# Designing a minibinder against the Pectinidae UPF0696 protein C11orf68 homolog

Target sequence: MRTEIPYHVIPESTTGLLVLVVSLTMDEVLIDMKALAVDTKKIQQNDEEETVVYDVGYEQEPFDKWLEDNMPSVIRSDKADFVGVLRDNQASINKPESDVMGLMNAFTRVIASDRELVTKQLLFSLAEKFHVTSGKWMLIPVKTGLKVDVLWTKVAKAIAEAQIPCHYAKVSTMNADKLMTDPSHVICIYNNNFLNLDEVRALESGIRSIGLRGKLCYKPDVYTYCGIYSRNQWGISPIISKSNYDIKLEKSRIELF

Starting binder, the first reference: RRRRRRSFVRIFFLLNQVARRLLRAYRRGGGFSDDQFIEFFQRLIQLYQFLIKALRDDPGDEDARWFIEQAQRMIFRLQRAIRRLRRRRRR

The predicted pose of the binder on its target:
């Protein structure tokens, strides 16, 4: 049954707004999007960002040329949010597909019901239940220009050449906002399962082996999707691990949170 | 109080569902014209802004903070998508 609500009648009640939203979503958008939802399981289900991705197994362009043409210091944030390199993730074959929408809906219900405390343990259990177990070591901040381009080149080549246990990494692009006075970047280097501490540590070790010596912070994707940032209302640390590399000892010191 | 919060949560769910599907379609480059995407994103921004205003009219609700923050992040992403679409039209 189709419901049509005149736009000049803006509802002030929550129920009226809900009817308006349903009218916008069910009749025009969902029908036209049917073909677009055919294959969403491939690589990444982050709908909130644009990433220029090189898929090592599927791109016809030579990797070195693509990399040179897509340096993070040159790509502006109004073109894309990130530049990324993806290599086929053999470890994810036969694993359940991540259900990010299910995760976010479940977390929203927890907040709305006020029946459960929002804790690290709750977030971990939701991540496991909905198969949103990816996470990333973050190198932040990285100064724009030569610094970020060199560090990104090391990471991107290591993934393309399978030198580290990582199927995907991304780097933020140059912020086009004129109000930014000290532009910086983040390099995110992913693993499949943050609940597997050996896997997380093996990735950190790989990152150090290719010459990245800056401070690393580890954030599970469940934290990003659920909006767990600094000064969140639950007092949860926005990261679960930090790595500091001692250049003199050639060793990492790793803290857990 | 709980009845009002459940209504805002349902609207938040519906807005997020529509916004994420449209952003996915926009990212993949199919289904709608650039002008159609701009119109859809502008409508979504207005709805998120309405939701934020409604949530702020109840300032004693600390749970509203998270919903407001998520709505603001989505508005930012939608605005950025619109700017990118408009830049493509100039070329």
């Amino acid at each position: 049954m189709r419901t049509e609500i005149p736009y000049h009648v803006i509802p002030e009640s929550t129920t009226g707004l809900l009817v308006l939203v349903v009218s916008l979503t069910m009749d025009e958008v969902l029908i036209d999007m049917k073909a677009l939802a055919v294959d969403t399981k491939k690589i990444q289900q982050n709908d909130e960002e644009e990433t220029v991705v090189y898929d090592v197994g599927y791109e016809q362009e030579p990797f070195d040329k693509w990399l040179e043409d897509n340096m993070p210091s040159v790509i502006r944030s109004d073109k894309a949010d990130f530049v990324g390199v993806l290599r086929d993730n053999q470890a994810s074959i036969n694993k359940p597909e991540s259900d990010v929408m299910g995760l976010m809906n479940a977390f929203t219900r927890v907040i709305a019901s006020d029946r459960e405390l929002v804790t690290k343990q709750l977030l971990f259990s939701l991540a496991e239940k909905f198969h949103v177990t990816s996470g990333k070591w973050m190198l932040i901040p990285v100064k724009t220009g030569l610094k970020v381009d060199v560090l990104w080149t090391k990471v991107a080549k290591a993934i393309a050449e399978a030198q580290i246990p990582c199927h995907y990494a991304k780097v933020s692009t140059m912020n086009a906002d004129k109000l930014m006075t000290d532009p910086s970047h983040v390099i995110c280097i992913y693993n499949n399962n943050f609940l597997n501490l050996d896997e997380v540590r093996a990735l950190e070790s790989g990152i150090r082996s290719i010459g990245l010596r800056g401070k690393l912070c580890y954030k599970p994707d469940v934290y990003t999707y659920c909006g767990i940032y600094s000064r969140n209302q639950w007092g949860i640390s926005p990261i679960i691990s930090k790595s500091n590399y001692d250049i003199k000892l050639e060793k990492s010191r790793i803290e857990l949170f | 109080r709980r009845r009002r919060r459940r209504s805002f949560v349902r609207i938040f769910f519906l807005l997020n569902q529509v916004a994420r599907r449209l952003l996915r379609a926009y990212r993949r480059g199919g289904g709608f014209s650039d002008d159609q995407f701009i119109e859809f994103f502008q409508r979504l921004i207005q709805l998120y802004q309405f939701l934020i205003k409604a949530l702020r009219d109840d300032p004693g609700d600390e749970d509203a903070r998270w919903f407001i923050e998520q709505a603001q992040r989505m508005i930012f992403r939608l605005q950025r998508a619109i700017r990118r679409l408009r830049r493509r039209r100039r070329r």

All structures here are modelled, and every binding outcome is predicted from them rather than measured.

## F to H at position 67

The binder's F67, in helix 3, rests against target T108 and I111. Can histidine's ring stand in? Predicted binding is reduced, and the reference stays. The mutant cannot be placed reliably on the target, perhaps because a smaller, polar ring suits this largely nonpolar spot poorly.

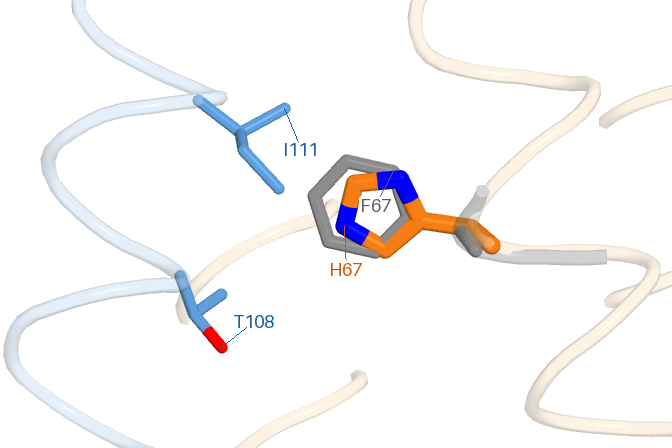
F to H at position 67, overlaid on the reference pose near target T108 and I111, with the old side chain gray, the new orange and target residues blue. Throughout, dashed lines are the polar contacts of just the one model drawn; the description keeps to bonds found in a majority of the models.

## S to F at position 7, D to T at 63, R to K at 80

Binder S7, in helix 1, has no lasting partner. D63 touches target I111 near the like-charged D114, and R80 pairs with target D81. What happens when all three change? Predicted binding improves, making this mutant the reference. F7 reaches target T15 and V19, T63 keeps I111 without the charge conflict, and K80 preserves the salt bridge. Added nonpolar contact and reduced repulsion may both contribute.

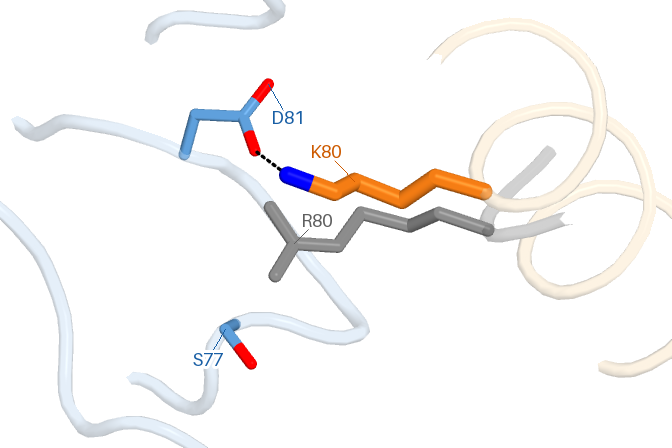
R to K at position 80, with target S77 and D81.

## F to T at position 7, I to F at 11

Binder F7 lies against target T15 and V19, and binder I11 against L18 and V22. What does moving the aromatic ring along helix 1 do? It is expected to hurt, so neither substitution is kept. The binder shifts, with T7 now meeting target M26, and F11 meeting M26 and V29. The redistributed bulk may seat the helix less well.

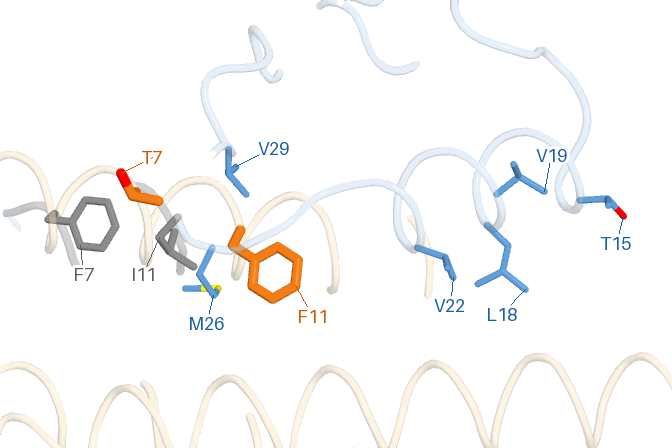
F to T at position 7 and I to F at 11, with target T15, L18, V19, V22, M26 and V29.

## F to M at position 13

The binder's F13 sits against target N105, T108 and R109. How does a flexible chain compare with the ring? Predicted binding is greatly improved, and M13 enters the reference. It touches the same residues, while binder W66 gains contact with target T108. Methionine may adapt better to this helical surface, though the contacts alone hardly explain so large a gain.

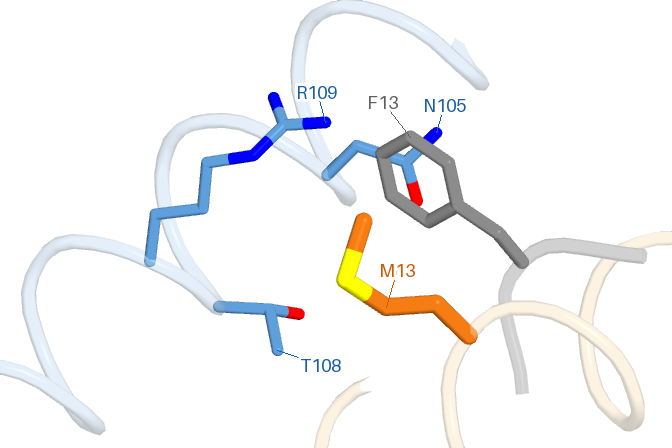
F to M at position 13, with target N105, T108 and R109.

## R to M at position 3, Q to R at 70, R to H at 87

Binder R3 has no regular partner, Q70 grazes target G227, and R87 forms a salt bridge with target D78. How does this trio fare? It is expected to reduce affinity sharply and is dropped. No dependable complex emerges. Losing the D78 pairing or crowding G227 could be responsible, but the effects cannot be separated.

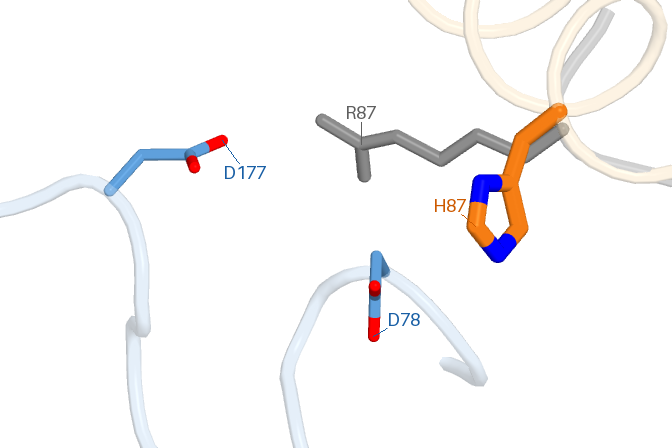
R to H at position 87, overlaid on the reference pose, with target D78 and D177.

## R to K at position 20, R to E at 65, R to K at 84

Binder R20 pairs with target E48 and touches M104, while R65 hydrogen-bonds to the target's R231 backbone. R84 bridges target E50 and D81 and bonds to the S77 backbone. Are these arginines interchangeable with other charged residues? Predicted binding falls steeply, and the reference stands. The mutant's placement is uncertain. Lysine may not reproduce R84's network, though the charge reversal at 65 or the change at 20 could also matter.

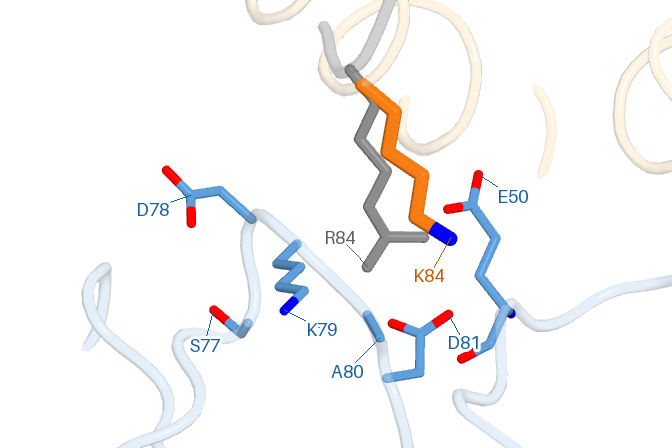
R to K at position 84, overlaid on the reference pose, with target E50 and S77 through D81.

## F to Y at position 32

F32, in a binder loop, leans on target I31 and K34. Does adding a hydroxyl matter? Predicted binding is essentially unchanged, so F32 stays. Tyrosine touches and hydrogen-bonds to target D32 instead, apparently trading one arrangement for a comparable one.

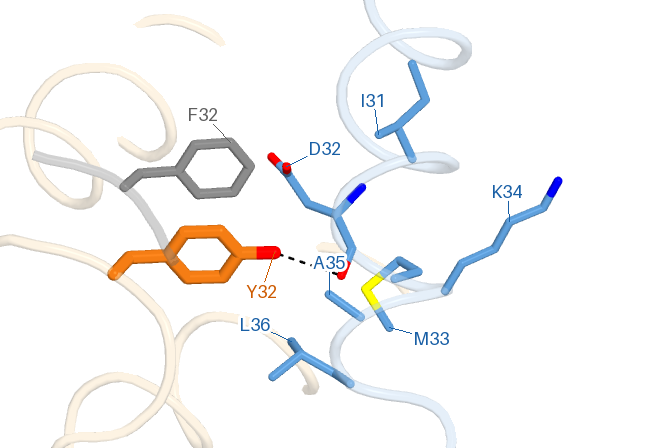
F to Y at position 32, with target I31 through L36.

## W to E at position 66

Binder W66 nestles among target F107, T108, I111 and W234 and hydrogen-bonds to the C226 backbone. Can glutamate serve here? The substitution is expected to hurt badly and is discarded. The model finds no convincing binding position. Glutamate probably leaves this hydrophobic pocket underfilled, brings in an unpaired charge and cannot donate the hydrogen bond.

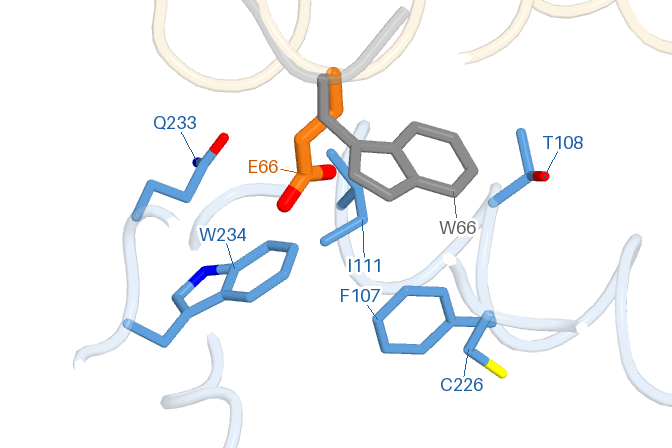
W to E at position 66, overlaid on the reference pose, with target F107, T108, I111, C226, Q233 and W234.

## I to K at position 11, R to Y at 27, R to H at 43

Binder I11 and R43 only brush target V21 and L24, respectively. R27 runs along target D47 through E50, bonding to the backbone. What follows from replacing all three? Predicted binding is much reduced, leaving the reference in place. The complex is poorly defined. Removing a positive charge from that acidic stretch, or adding one beside V21, might explain it.

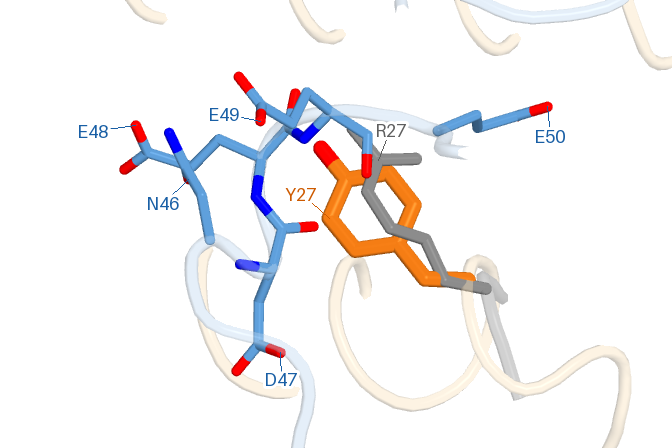
R to Y at position 27, overlaid on the reference pose, with target N46 through E50.

## R to L at position 5, F to D at 32, R to Y at 84

Binder R5 bonds to the target's A112 backbone, F32 touches target I31 and K34, and R84 bridges target E50 and D81. Does the interface accommodate these changes? They are expected to reduce affinity severely, and none is kept. No trustworthy arrangement appears. Tyrosine cannot form R84's salt bridges, and the new aspartate may be repelled by the target's D32, but neither cause is isolated.

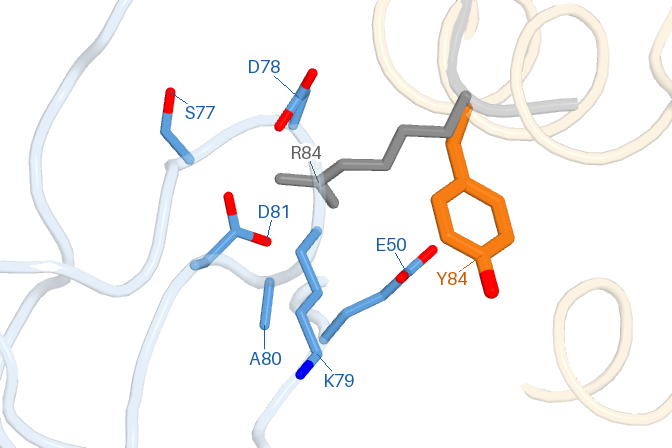
R to Y at position 84, overlaid on the reference pose, with target E50 and S77 through D81.

## R to E at position 10, V to R at 18, R to M at 73

Binder R10 makes no consistent contact, V18 touches target E28, and R73 lies against target Y229. What does rearranging these charges do? Predicted binding stays about level, and the reference holds. R18 forms salt bridges with target E28 and D32, M73 retains Y229, and E10 remains unpartnered. Losses elsewhere, including binder W66's contact with target T108, may offset the new pairs.

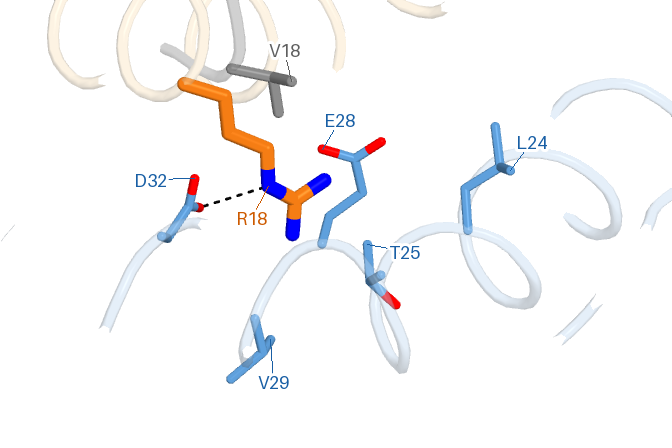
V to R at position 18, with target L24, T25, E28, V29 and D32.

## T to R at position 63, R to W at 87

Binder T63 meets target I111 and D114, while R87 pairs with target D78. How do larger residues fare at these sites in helix 3? Predicted binding drops markedly, so both are set aside. The mutant lacks a credible docked position. Arginine might be too bulky at 63 despite the nearby acid, or the lost D78 salt bridge might dominate.

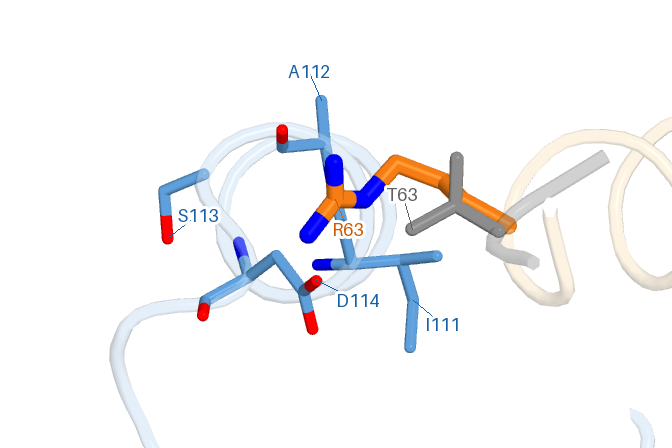
T to R at position 63, overlaid on the reference pose, with target I111 through D114.

## L to G at position 47

L47, in the binder's helix 2, has no persistent target contact in the reference. Does removing its side chain make a difference? The substitution is expected to enhance affinity, and G47 is carried forward. Glycine makes no lasting contact either and usually destabilizes helices, so the contacts leave this gain unexplained.

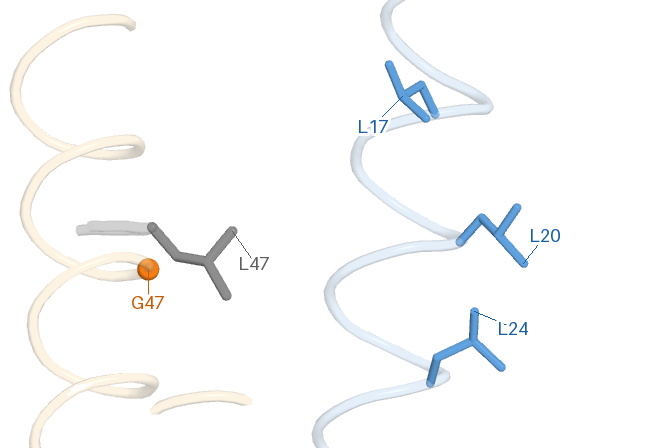
L to G at position 47, with target L17, L20 and L24.

## R to F at position 20, R to Y at 24

In helix 1, binder R20 pairs with target E48 and touches M101 and M104, while R24 pairs with target D47. What comes of exchanging salt bridges for aromatic rings? Predicted binding is improved, and this mutant becomes the reference. The binder repositions: F20 keeps those neighbors and adds target I43, while Y24 spreads over target V38, K42, I43 and D47. Together, the rings probably bury enough nonpolar surface to outweigh the lost charge pairs.

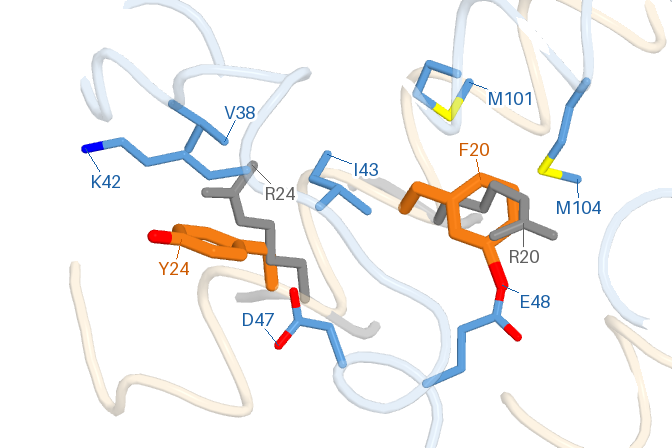
R to F at position 20 and R to Y at 24, with target V38, K42, I43, D47, E48, M101 and M104.

## Y to F at position 24, D to R at 57, R to L at 83

Binder Y24 covers target V38, K42, I43 and D47, whereas D57 and R83 have no stable partners. Do these substitutions tip the balance? Predicted binding is roughly unchanged, and they are not adopted. F24 retains V38 and D47, R57 skims target S13, and L83 finds no steady partner. The hydroxyl at 24 may be dispensable, unless the other changes mask its loss.

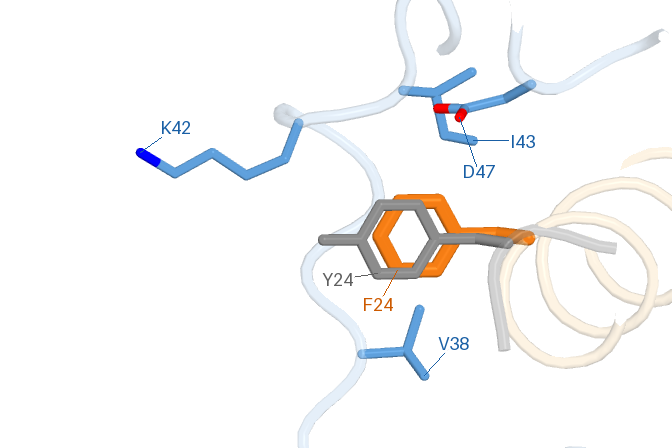
Y to F at position 24, with target V38, K42, I43 and D47.

## What this target wants from a binder

The best design carries F7, M13, F20, Y24, G47, T63 and K80, and its predicted binding is greatly improved over the start.

Its sequence: RRRRRRFFVRIFMLLNQVAFRLLYAYRRGGGFSDDQFIEFFQRLIQGYQFLIKALRDDPGDETARWFIEQAQRMIFRLQKAIRRLRRRRRR

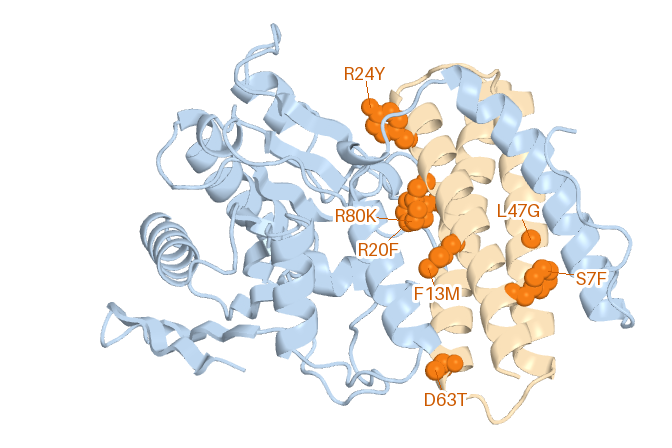
The final complex, with the target pale blue, the binder pale orange and side chains that differ from the start as orange spheres.

The predictions favor nonpolar side chains around target F107, T108 and I111. The clearest evidence comes from single substitutions in the binder: keep tryptophan at 66 and phenylalanine at 67, and choose methionine over phenylalanine at 13. Glycine is also preferred to leucine at 47, for unclear reasons, while either phenylalanine or tyrosine serves at 32.

Combined substitutions suggest aromatic rings at binder positions 20 and 24, facing the target surface around V38, I43, M101 and M104. They also point to phenylalanine at 7 and a small, neutral residue at 63. Binder R27, K80, R84 and R87 complement the acidic target loops around E50, D78 and D81, although none is tested alone.

The models argue against histidine at 67, glutamate at 66 and, more tentatively, removing the arginines that face those loops. They also caution against judging by salt bridges alone, since one mutant gains them with no predicted benefit and another gives them up and improves.